# Interface changes in a nanobody against a copper-binding protein

## The starting interface

The starting design is a nanobody (VHH) of 113 residues that sits across strands and adjoining loops of its target, a copper-binding protein from Pseudomonadota. All structures and binding outcomes here are computer predictions, not measurements.

Target sequence: MGKPAAGQTVHMANGKVTTVDTGTNVVTLAHEPVKSLNWPVMTMGFQVKDKMLLDKLIVGKTVDFEFTQAAKGYVITNE

Starting nanobody sequence: QVQLQESGGGLVQAGGSLRLSCAASGNISSLDQSGWYRQAPGKEREFVAAIDSKGTTIYADSVKGRFTISRDNAKNTVYLQMNSLKPEDTAVYYCASGYNRYWGQGTQVTVSS

Co-folded model of the target and the binder:
């Protein structure tokens, strides 16, 4: 059985947007545990490549989001 | 902009110790939280440890009691002291800073039985 390739597994998370950096398109979120990755409660930065997604991620809002692993860091793919 | 450079990886026998360093250059204000991640072949990258600007630490359950993260603000460097190493700790270890905004190139840690 093959394992999923890096960056193809979709992870689900819930978190509060803490910063949005439009110069680098990086959003930080204080997120609840991510069970699929055994992450604890923590604050993480995520790349956001889709401008419409970036516009929905507003400091202070709590969102449900999907993300995948990238070569460097993690990318939000849906909100 | 911040650049991160890991060092200190290598080959070590099980039960041994290794200390990783992550030196940052650039704007130090972007180093609010720094941490270590690791990726073994065929697995997704997993969280290892993080430390914030107040010195508060978070560890993955798999490394608690064996690994210690620390920082030296004068040197803009974050350390990972790894004790009681096991073969399952074998991975490329990545440093990340600025709440994972910046990432290093990784350093290989190999633990032989």
């Amino acid at each position: 059985m093959g394992k999923p390739a890096a960056g193809q597994t979709v992870h689900m998370a819930n978190g509060k947007v803490t910063t949005v950096d439009t110069g680098t398109n990086v959003v930080t979120l204080a997120h609840e545990p991510v069970k699929s990755l055994n992450w604890p409660v923590m604050t993480m930065g995520f790349q956001v490549k889709d401008k419409m997604l970036l516009d929905k991620l507003i400091v202070g809002k709590t969102v449900d989001f999907e993300f995948t692993q990238a070569a460097k860091g993690y990318v939000i793919t849906n909100e | 902009q911040v650049q991160l450079q890991e060092s200190g990886g290598g080959l070590v026998q099980a039960g041994g110790s290794l200390r990783l360093s992550c030196a940052a250059s650039g704007n130090i204000s972007s180093l609010d939280q720094s941490g270590w991640y690791r990726q073994a072949p065929g697995k997704e990258r997993e969280f290892v440890a993080a430390i914030d600007s107040k010195g508060t630490t978070i560890y993955a359950d798999s490394v608690k009691g064996r690994f210690t993260i620390s920082r030296d603000n004068a040197k803009n460097t974050v350390y990972l002291q790894m004790n009681s190493l096991k073969p399952e700790d074998t991975a490329v270890y990545y440093c990340a800073s600025g709440y994972n905004r910046y990432w290093g190139q990784g350093t290989q840690v190999t633990v032989s039985s």

Residues are numbered sequentially along each chain, with no antibody numbering scheme.

The binder's CDR3 loop lies against the strands. Its Tyr99 rests on target Thr28 and Thr43 and shares a backbone hydrogen bond with target Gly45, its Asn100 meets target Met44, and its Arg101 forms a salt bridge with target Asp21. Gln33 of CDR1 hydrogen bonds to the backbone of target Thr43, and Ile58 of CDR2 covers target Pro40 and Met42.

The framework supplies the rest. Binder Tyr37 leans on target Met44, and binder Phe47 on target Trp39, Pro40 and Met42. Binder Glu44 hydrogen bonds to target His11, while binder Arg45, Trp103 and Gly104 hold the target segment from Gln69 to Tyr74. This design is the first lead, and each mutant is built on and compared with the current lead.

## CDR2 and the surface around target Pro40

Computed for binder alanine 50 to valine together with isoleucine 58 to tyrosine: tighter binding to the target. Ala50 has no consistent contact, whereas the larger Val50 just reaches target Met42. Tyr58 keeps the isoleucine's contact with target Pro40 but gives up Met42. CDR3 also adjusts: Tyr99 loses its backbone bond to target Gly45, Asn100 leaves target Met44 to bond with the Gly45 backbone, and Arg101 gains a hydrogen bond to target Thr24. Neither change can be credited alone, and both pass into the current lead.

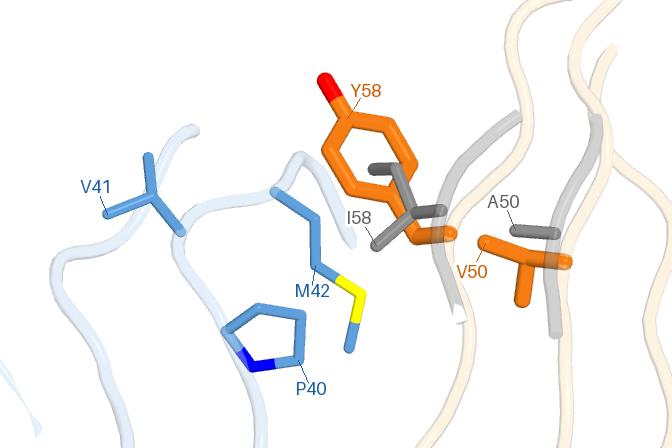
Binder alanine 50 to valine and isoleucine 58 to tyrosine beside target Pro40, Val41 and Met42, with old side chains in gray, new ones in orange and target residues in blue. Only one of the repeated predictions is pictured each time, with dashes for its possible hydrogen bonds; the text follows the consensus of the predictions, so the two can differ.

The binder is altered by returning tyrosine 58 to isoleucine and changing tyrosine 99 to asparagine. Its predicted grip on the target is thereby loosened. Ile58 again spans target Pro40 and Met42, but in CDR3 the small Asn99 reaches only target Thr28, where the tyrosine also covers Thr43 and Met44. Either change could account for the decline, and neither is kept.

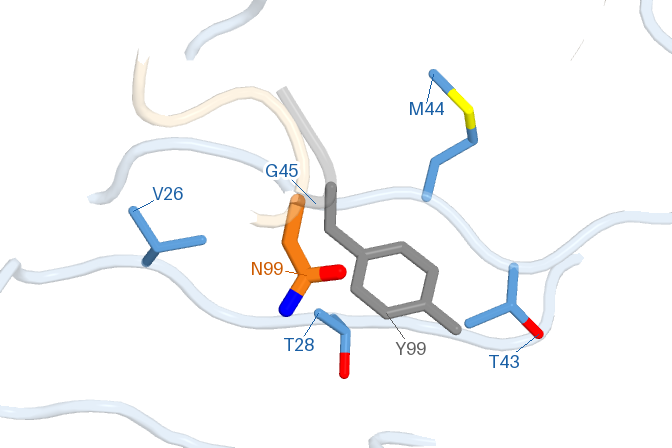
Binder tyrosine 99 to asparagine, with target Val26, Thr28 and Thr43 to Gly45.

## CDR3 along the target strands

Introduce binder tyrosine 99 to serine and asparagine 100 to serine, and the result is a decline in predicted binding. Ser99 stays against target Thr43 and Met44 and restores the backbone bond to Gly45, but it loses Thr28. Ser100 lies on target Met44 without the asparagine's hydrogen bond to the Gly45 backbone, and binder Tyr37 parts from target Tyr74. Backbone pairing at position 99 thus appears insufficient to offset these losses, and the mutant is set aside.

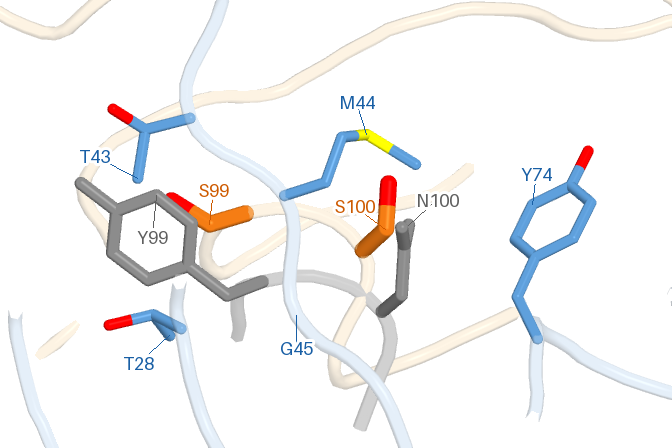
Binder tyrosine 99 to serine and asparagine 100 to serine, with target Thr28, Thr43 to Gly45 and Tyr74.

If we introduce binder asparagine 100 to serine alone, we see looser binding in the model. The asparagine's hydrogen bond to the backbone of target Gly45 gives way to glancing contacts with Met44, Gly45 and Gly73. Binder Tyr99 recovers its backbone bond to target Gly45, but binder Tyr37 and Arg101 lose their packing against target Tyr74 and Val26, respectively. Serine is probably too short to stand in for the amide, and Asn100 stays.

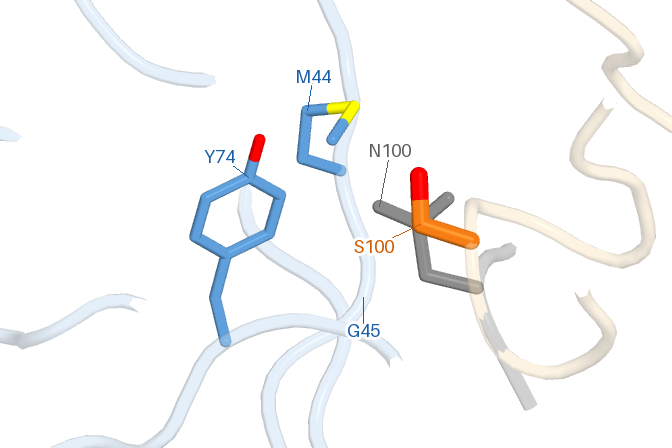
Binder asparagine 100 to serine, with target Met44, Gly45 and Tyr74.

The interaction made by the binder's arginine 101 to valine mutant is predicted to lose strength against the current lead. Arginine forms a salt bridge with target Asp21, hydrogen bonds to Thr24 and lies along Thr24 and Val26. Valine, short and uncharged, only grazes target Val26. The loss of both reach and polar bonding is a likely cause, and the arginine is retained.

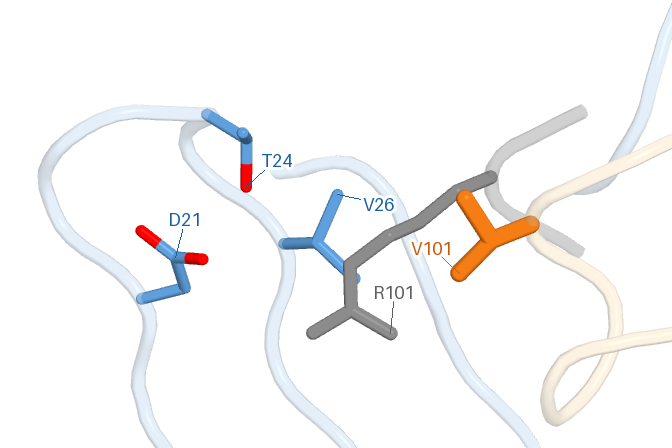
Binder arginine 101 to valine, with target Asp21, Thr24 and Val26.

Owing to a change of binder tyrosine 99 to aspartate, the modelled complex strengthens. Asp99 gives up the ring's contacts with target Thr28 and Met44, keeps Thr43 and pairs its backbone with that of Gly45. Binder Gln33 now settles against target Met42 and Thr43, and binder Gln39 gains a hydrogen bond to target Gln69. In exchange, binder Tyr37 leaves target Tyr74, binder Phe47 leaves target Met42, and binder Asn100 loses its side-chain bond to the target Gly45 backbone. The aspartate forms no salt bridge, so its benefit may lie in how the surrounding interface seats. It joins the current lead.

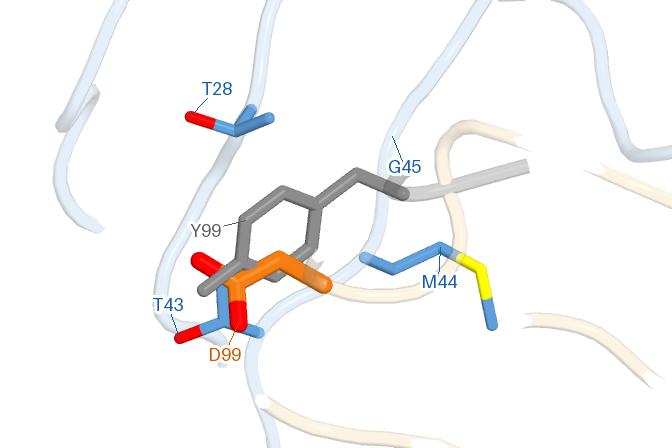
Binder tyrosine 99 to aspartate, with target Thr28, Thr43, Met44 and Gly45.

## The CDR loops around target Met42 and Thr43

Computed for binder valine 50 to methionine: tighter binding to the target. Valine brushes target Pro40 and Met42, and the longer, flexible methionine extends this light contact to Val41. Binder Tyr58 meanwhile comes away from target Pro40. These small differences do not clearly explain the gain. Met50 is carried forward, so the current lead holds Met50, Tyr58 and Asp99.

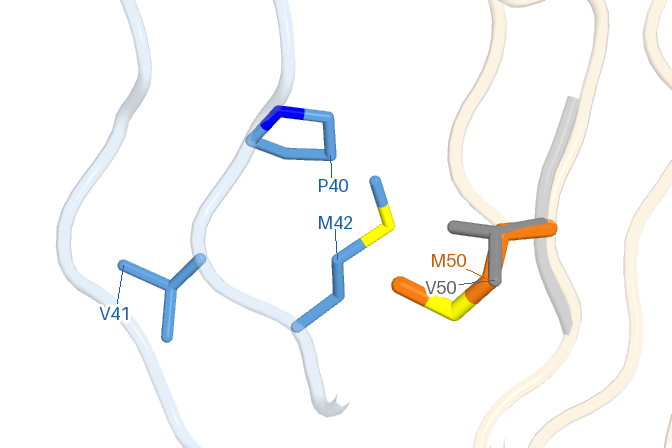
Binder valine 50 to methionine, with target Pro40, Val41 and Met42.

The binder is altered by changing glutamine 33 to tyrosine and aspartate 99 to serine. Its computed grip is thereby greatly loosened. Tyr33 still meets target Thr43 but lacks the glutamine's hydrogen bond to that backbone and its contact with Met42. Ser99 only skims target Thr28 and Gly45, where aspartate rests on Thr43 and pairs with Gly45. The hydrogen bonds from binder Gln39 to target Gln69 and from binder Asn100 to the target Thr43 backbone also disappear. New packing by binder Tyr37, Phe47 and Tyr58 seems a poor exchange for these bonds, although the effects of the two changes cannot be separated. Both are dropped.

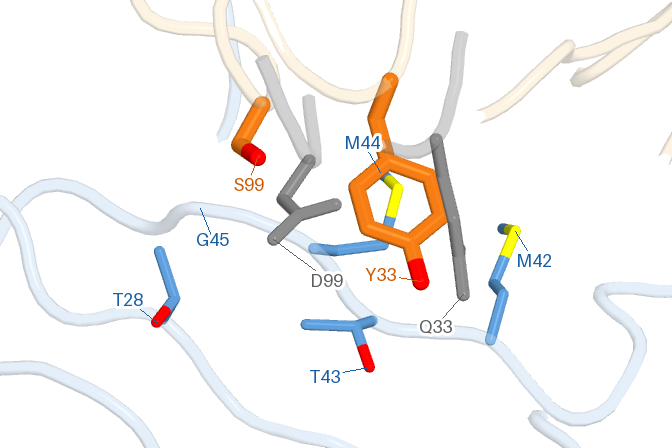
Binder glutamine 33 to tyrosine and aspartate 99 to serine, with target Thr28 and Met42 to Gly45.

Introduce binder methionine 50 to tyrosine, and what follows is a steep decline in predicted binding. The ring presses on target Met42, where methionine makes only light contact from Pro40 to Met42. However, binder Gln33 loses its own contact with that target methionine, and binder Gln39 and Asn100 lose their bonds to target Gln69 and the Thr43 backbone. A rigid ring here may gain its contact at the expense of the wider fit. Met50 remains.

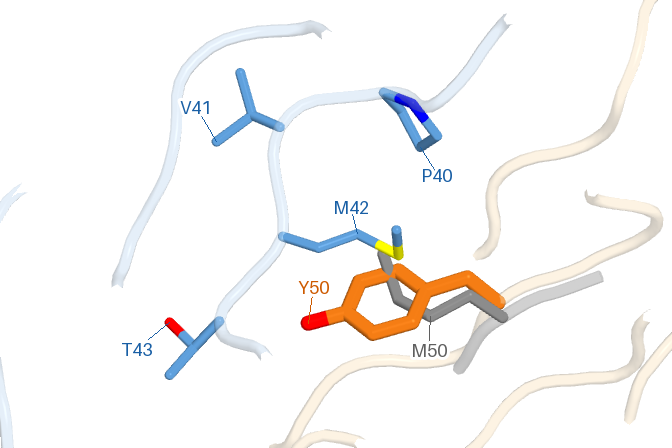
Binder methionine 50 to tyrosine, with target Pro40 to Thr43.

## CDR3 and CDR1 at the target strand from Met42 to Gly45

If we introduce binder aspartate 99 to valine and asparagine 100 to proline, we see much looser binding in the model. Val99 keeps the backbone bond to target Gly45 but lies on Thr28 and Gly45 instead of Thr43. In the current lead, Asn100 touches target Met44 and bonds to the backbones of Thr43 and Gly45. Proline, which has neither a side-chain amide nor a backbone NH, keeps only the Met44 contact. The binder shifts, losing the Gln33 packing and the Gln39 bond. Either change may contribute, and neither is adopted.

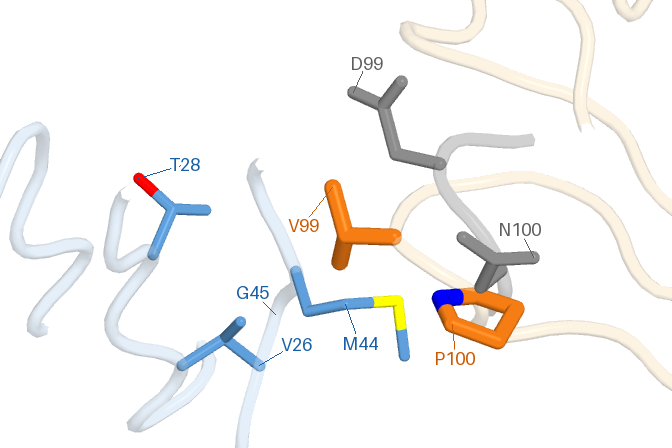
Binder aspartate 99 to valine and asparagine 100 to proline, with target Val26, Thr28, Met44 and Gly45 and the old binder overlaid on the new pose.

The interaction made by the binder's aspartate 99 to leucine mutant is expected to lose much of the current lead's strength. Leucine lies against target Val26, Thr28 and Gly45, without the Thr43 contact or the backbone bond to Gly45. The binder moves, regaining contacts through its Tyr37 and Phe47 while losing its Gln33 packing and Gln39 bond. A hydrophobic side chain may draw the loop toward a less favorable seat. The lead keeps Asp99.

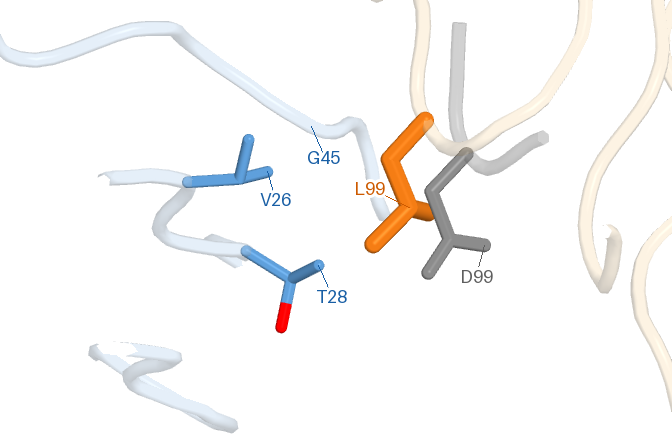
Binder aspartate 99 to leucine, with target Val26, Thr28 and Gly45 and the old binder overlaid on the new pose.

Owing to a change of binder aspartate 99 to phenylalanine, the modelled complex weakens sharply. The ring rests on target Thr28, and both the Thr43 contact and the backbone pairing with Gly45 are lost, as are the binder's Gln33 packing and Gln39 bond. Gains elsewhere, including a restored salt bridge from binder Arg101 to target Asp21, apparently do not compensate. The mutant is not taken forward.

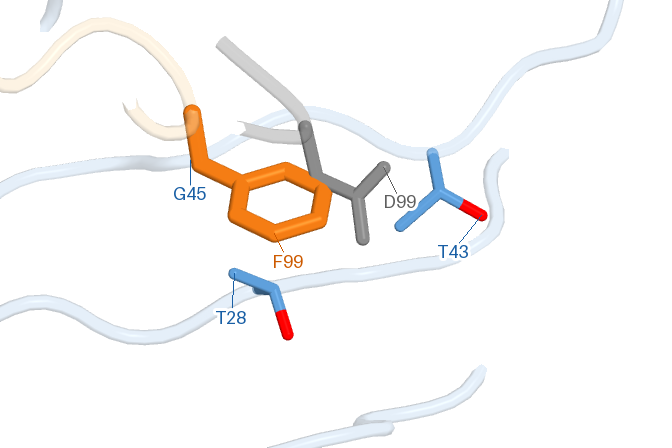
Binder aspartate 99 to phenylalanine, with target Thr28, Thr43 and Gly45.

Computed for binder glutamine 33 to asparagine: far weaker binding to the target. The amide, now a methylene closer to the main chain, still bonds to the backbone of target Thr43, but the packing against Met42 and Thr43 is gone. The binder repositions, with its Asp99 losing target Thr43 and Gly45 and its Gln39 losing target Gln69, while its Tyr37 and Glu44 find new contacts. This suggests that the length of glutamine matters as well as its amide, and Gln33 is kept.

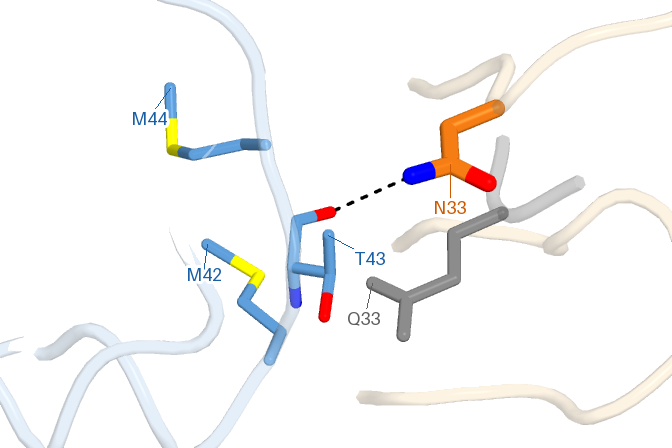
Binder glutamine 33 to asparagine, with target Met42, Thr43 and Met44.

The binder is altered by changing asparagine 100 to arginine. Its predicted grip is thereby much loosened. Arginine still lies on target Met44 but makes neither of the asparagine's bonds to the Thr43 and Gly45 backbones. Binder Gln33, Tyr37 and Gln39 also part from target Met42, Met44 and Gln69, respectively. Together with the serine result, this points to a need for a compact amide beside the strand. Asn100 stays in the lead.

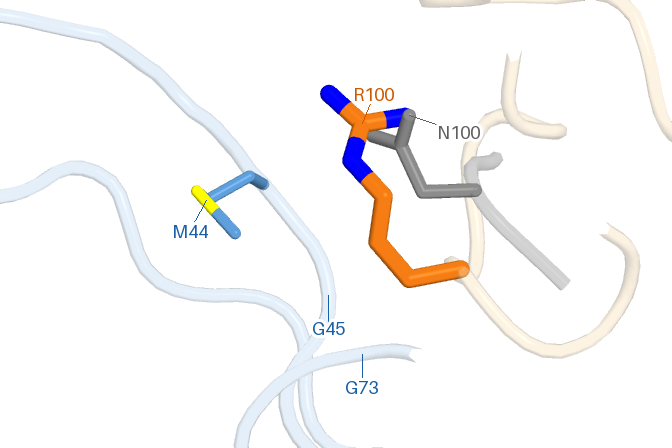
Binder asparagine 100 to arginine, with target Met44, Gly45 and Gly73 and the old binder overlaid on the new pose.

Introduce binder aspartate 99 to asparagine, and the result is a large decline in computed binding. Although nearly the same shape as aspartate, Asn99 meets target Thr28 instead of Thr43 and does not pair with Gly45. The binder sits differently, with its Gln33 trading packing against target Met42 and Thr43 for a bond to the Gly45 backbone, and its Gln39 releasing target Gln69. The carboxylate itself therefore seems to matter, though the contacts do not show why. The change is not kept.

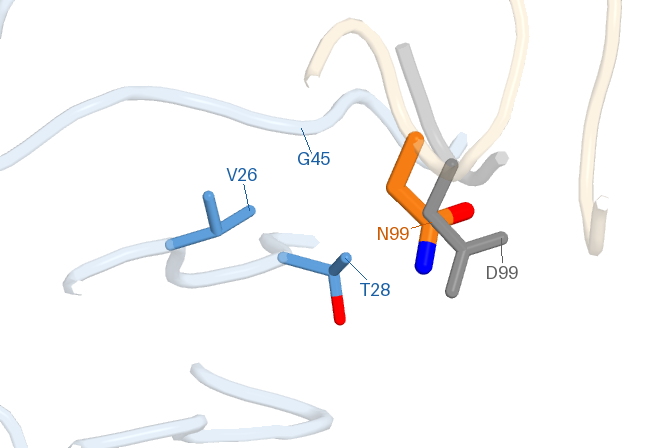
Binder aspartate 99 to asparagine, with target Val26, Thr28 and Gly45 and the old binder overlaid on the new pose.

If we return binder aspartate 99 to tyrosine, now alongside Met50, we see far looser binding in the model. Tyrosine keeps the contact with target Thr43 and the backbone bond to Gly45, and it adds Thr28. Yet the binder's Gln33 packing and Gln39 bond, which arrive with aspartate, leave with it. The cost thus appears to fall elsewhere in the interface, and the current lead is unchanged.

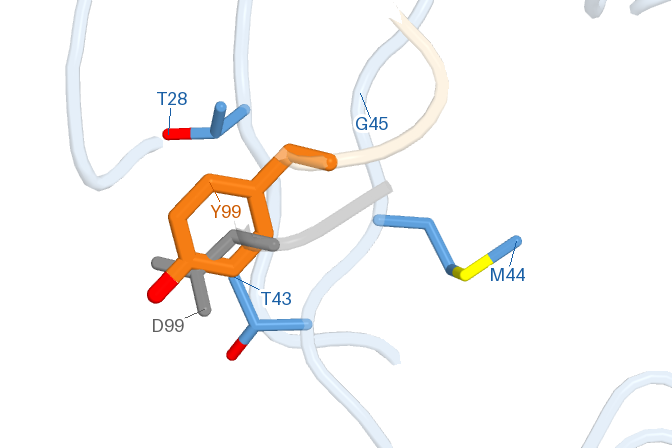
Binder aspartate 99 to tyrosine, with target Thr28, Thr43, Met44 and Gly45.

## CDR3 over target Val26 and Thr28

The interaction made by the binder's arginine 101 to asparagine mutant is predicted to fall far below that of the current lead. In this lead the arginine has no salt bridge and instead stretches across target Val26 and Thr28. Asparagine reaches only Val26, and the binder again loses its Gln33 packing and Gln39 bond. As with valine, a shorter side chain probably cannot span this surface. Arg101 is retained.

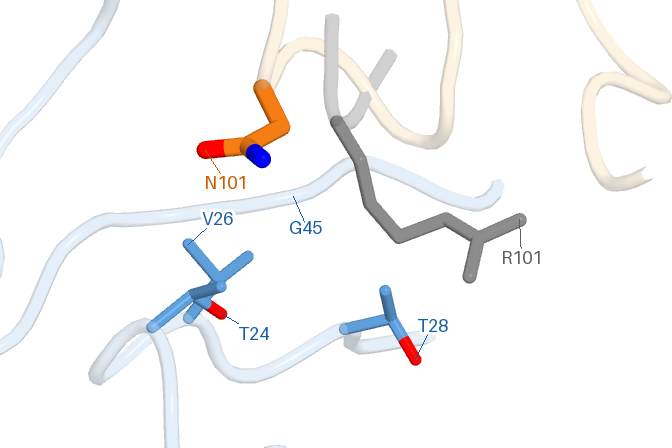
Binder arginine 101 to asparagine, with target Thr24, Val26, Thr28 and Gly45.

## The whole interface

The best design overall carries alanine 50 to methionine, isoleucine 58 to tyrosine and tyrosine 99 to aspartate. It is predicted to bind far better than the starting design, and its interface is modelled with confidence.

Final nanobody sequence: QVQLQESGGGLVQAGGSLRLSCAASGNISSLDQSGWYRQAPGKEREFVAMIDSKGTTYYADSVKGRFTISRDNAKNTVYLQMNSLKPEDTAVYYCASGDNRYWGQGTQVTVSS

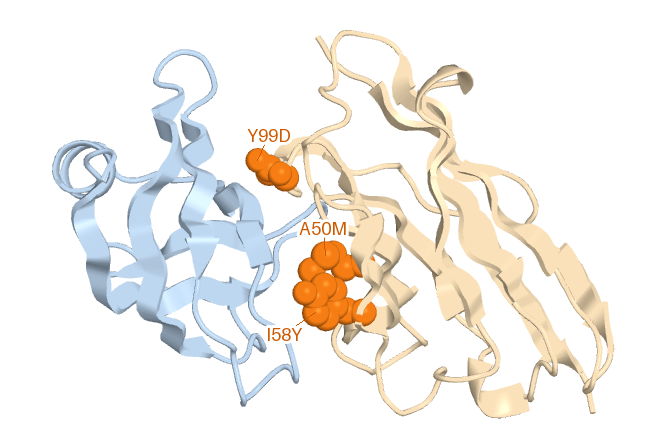
The final complex, with the target in pale blue, the binder in pale orange and side chains that differ from the start as orange spheres.

The predictions favor a binder that hydrogen bonds to the target backbone at Thr43 and Gly45 while packing along Met42 to Met44. Binder positions 33, 99 and 100 carry this part of the interface, and they prefer the long amide of glutamine, the short carboxylate of aspartate and the compact amide of asparagine, respectively. Binder position 101 favors the reach of arginine over target Val26 and Thr28, and position 50 a flexible methionine in light contact. Binder Tyr58 is never tested alone and ends without a steady contact, so its value is uncertain.

The framework completes the site, with Tyr37 on target Met44, Phe47 on target Pro40, Glu44 bonded to target His11, and Gln39, Arg45 and Trp103 holding the target segment from Gln69 to Tyr74. Every far weaker prediction lacks both the bond from binder Gln39 to target Gln69 and the packing of binder residue 33 against target Met42, which makes these useful signs of the favored fit, though not proven causes.

The predictions disfavor an aromatic ring at binder position 50, shorter side chains at 33 or 101, serine or arginine at 100, and hydrophobic, aromatic or neutral amide replacements for Asp99. Extra packing at a single position is best avoided when it disturbs the fit along the target strand.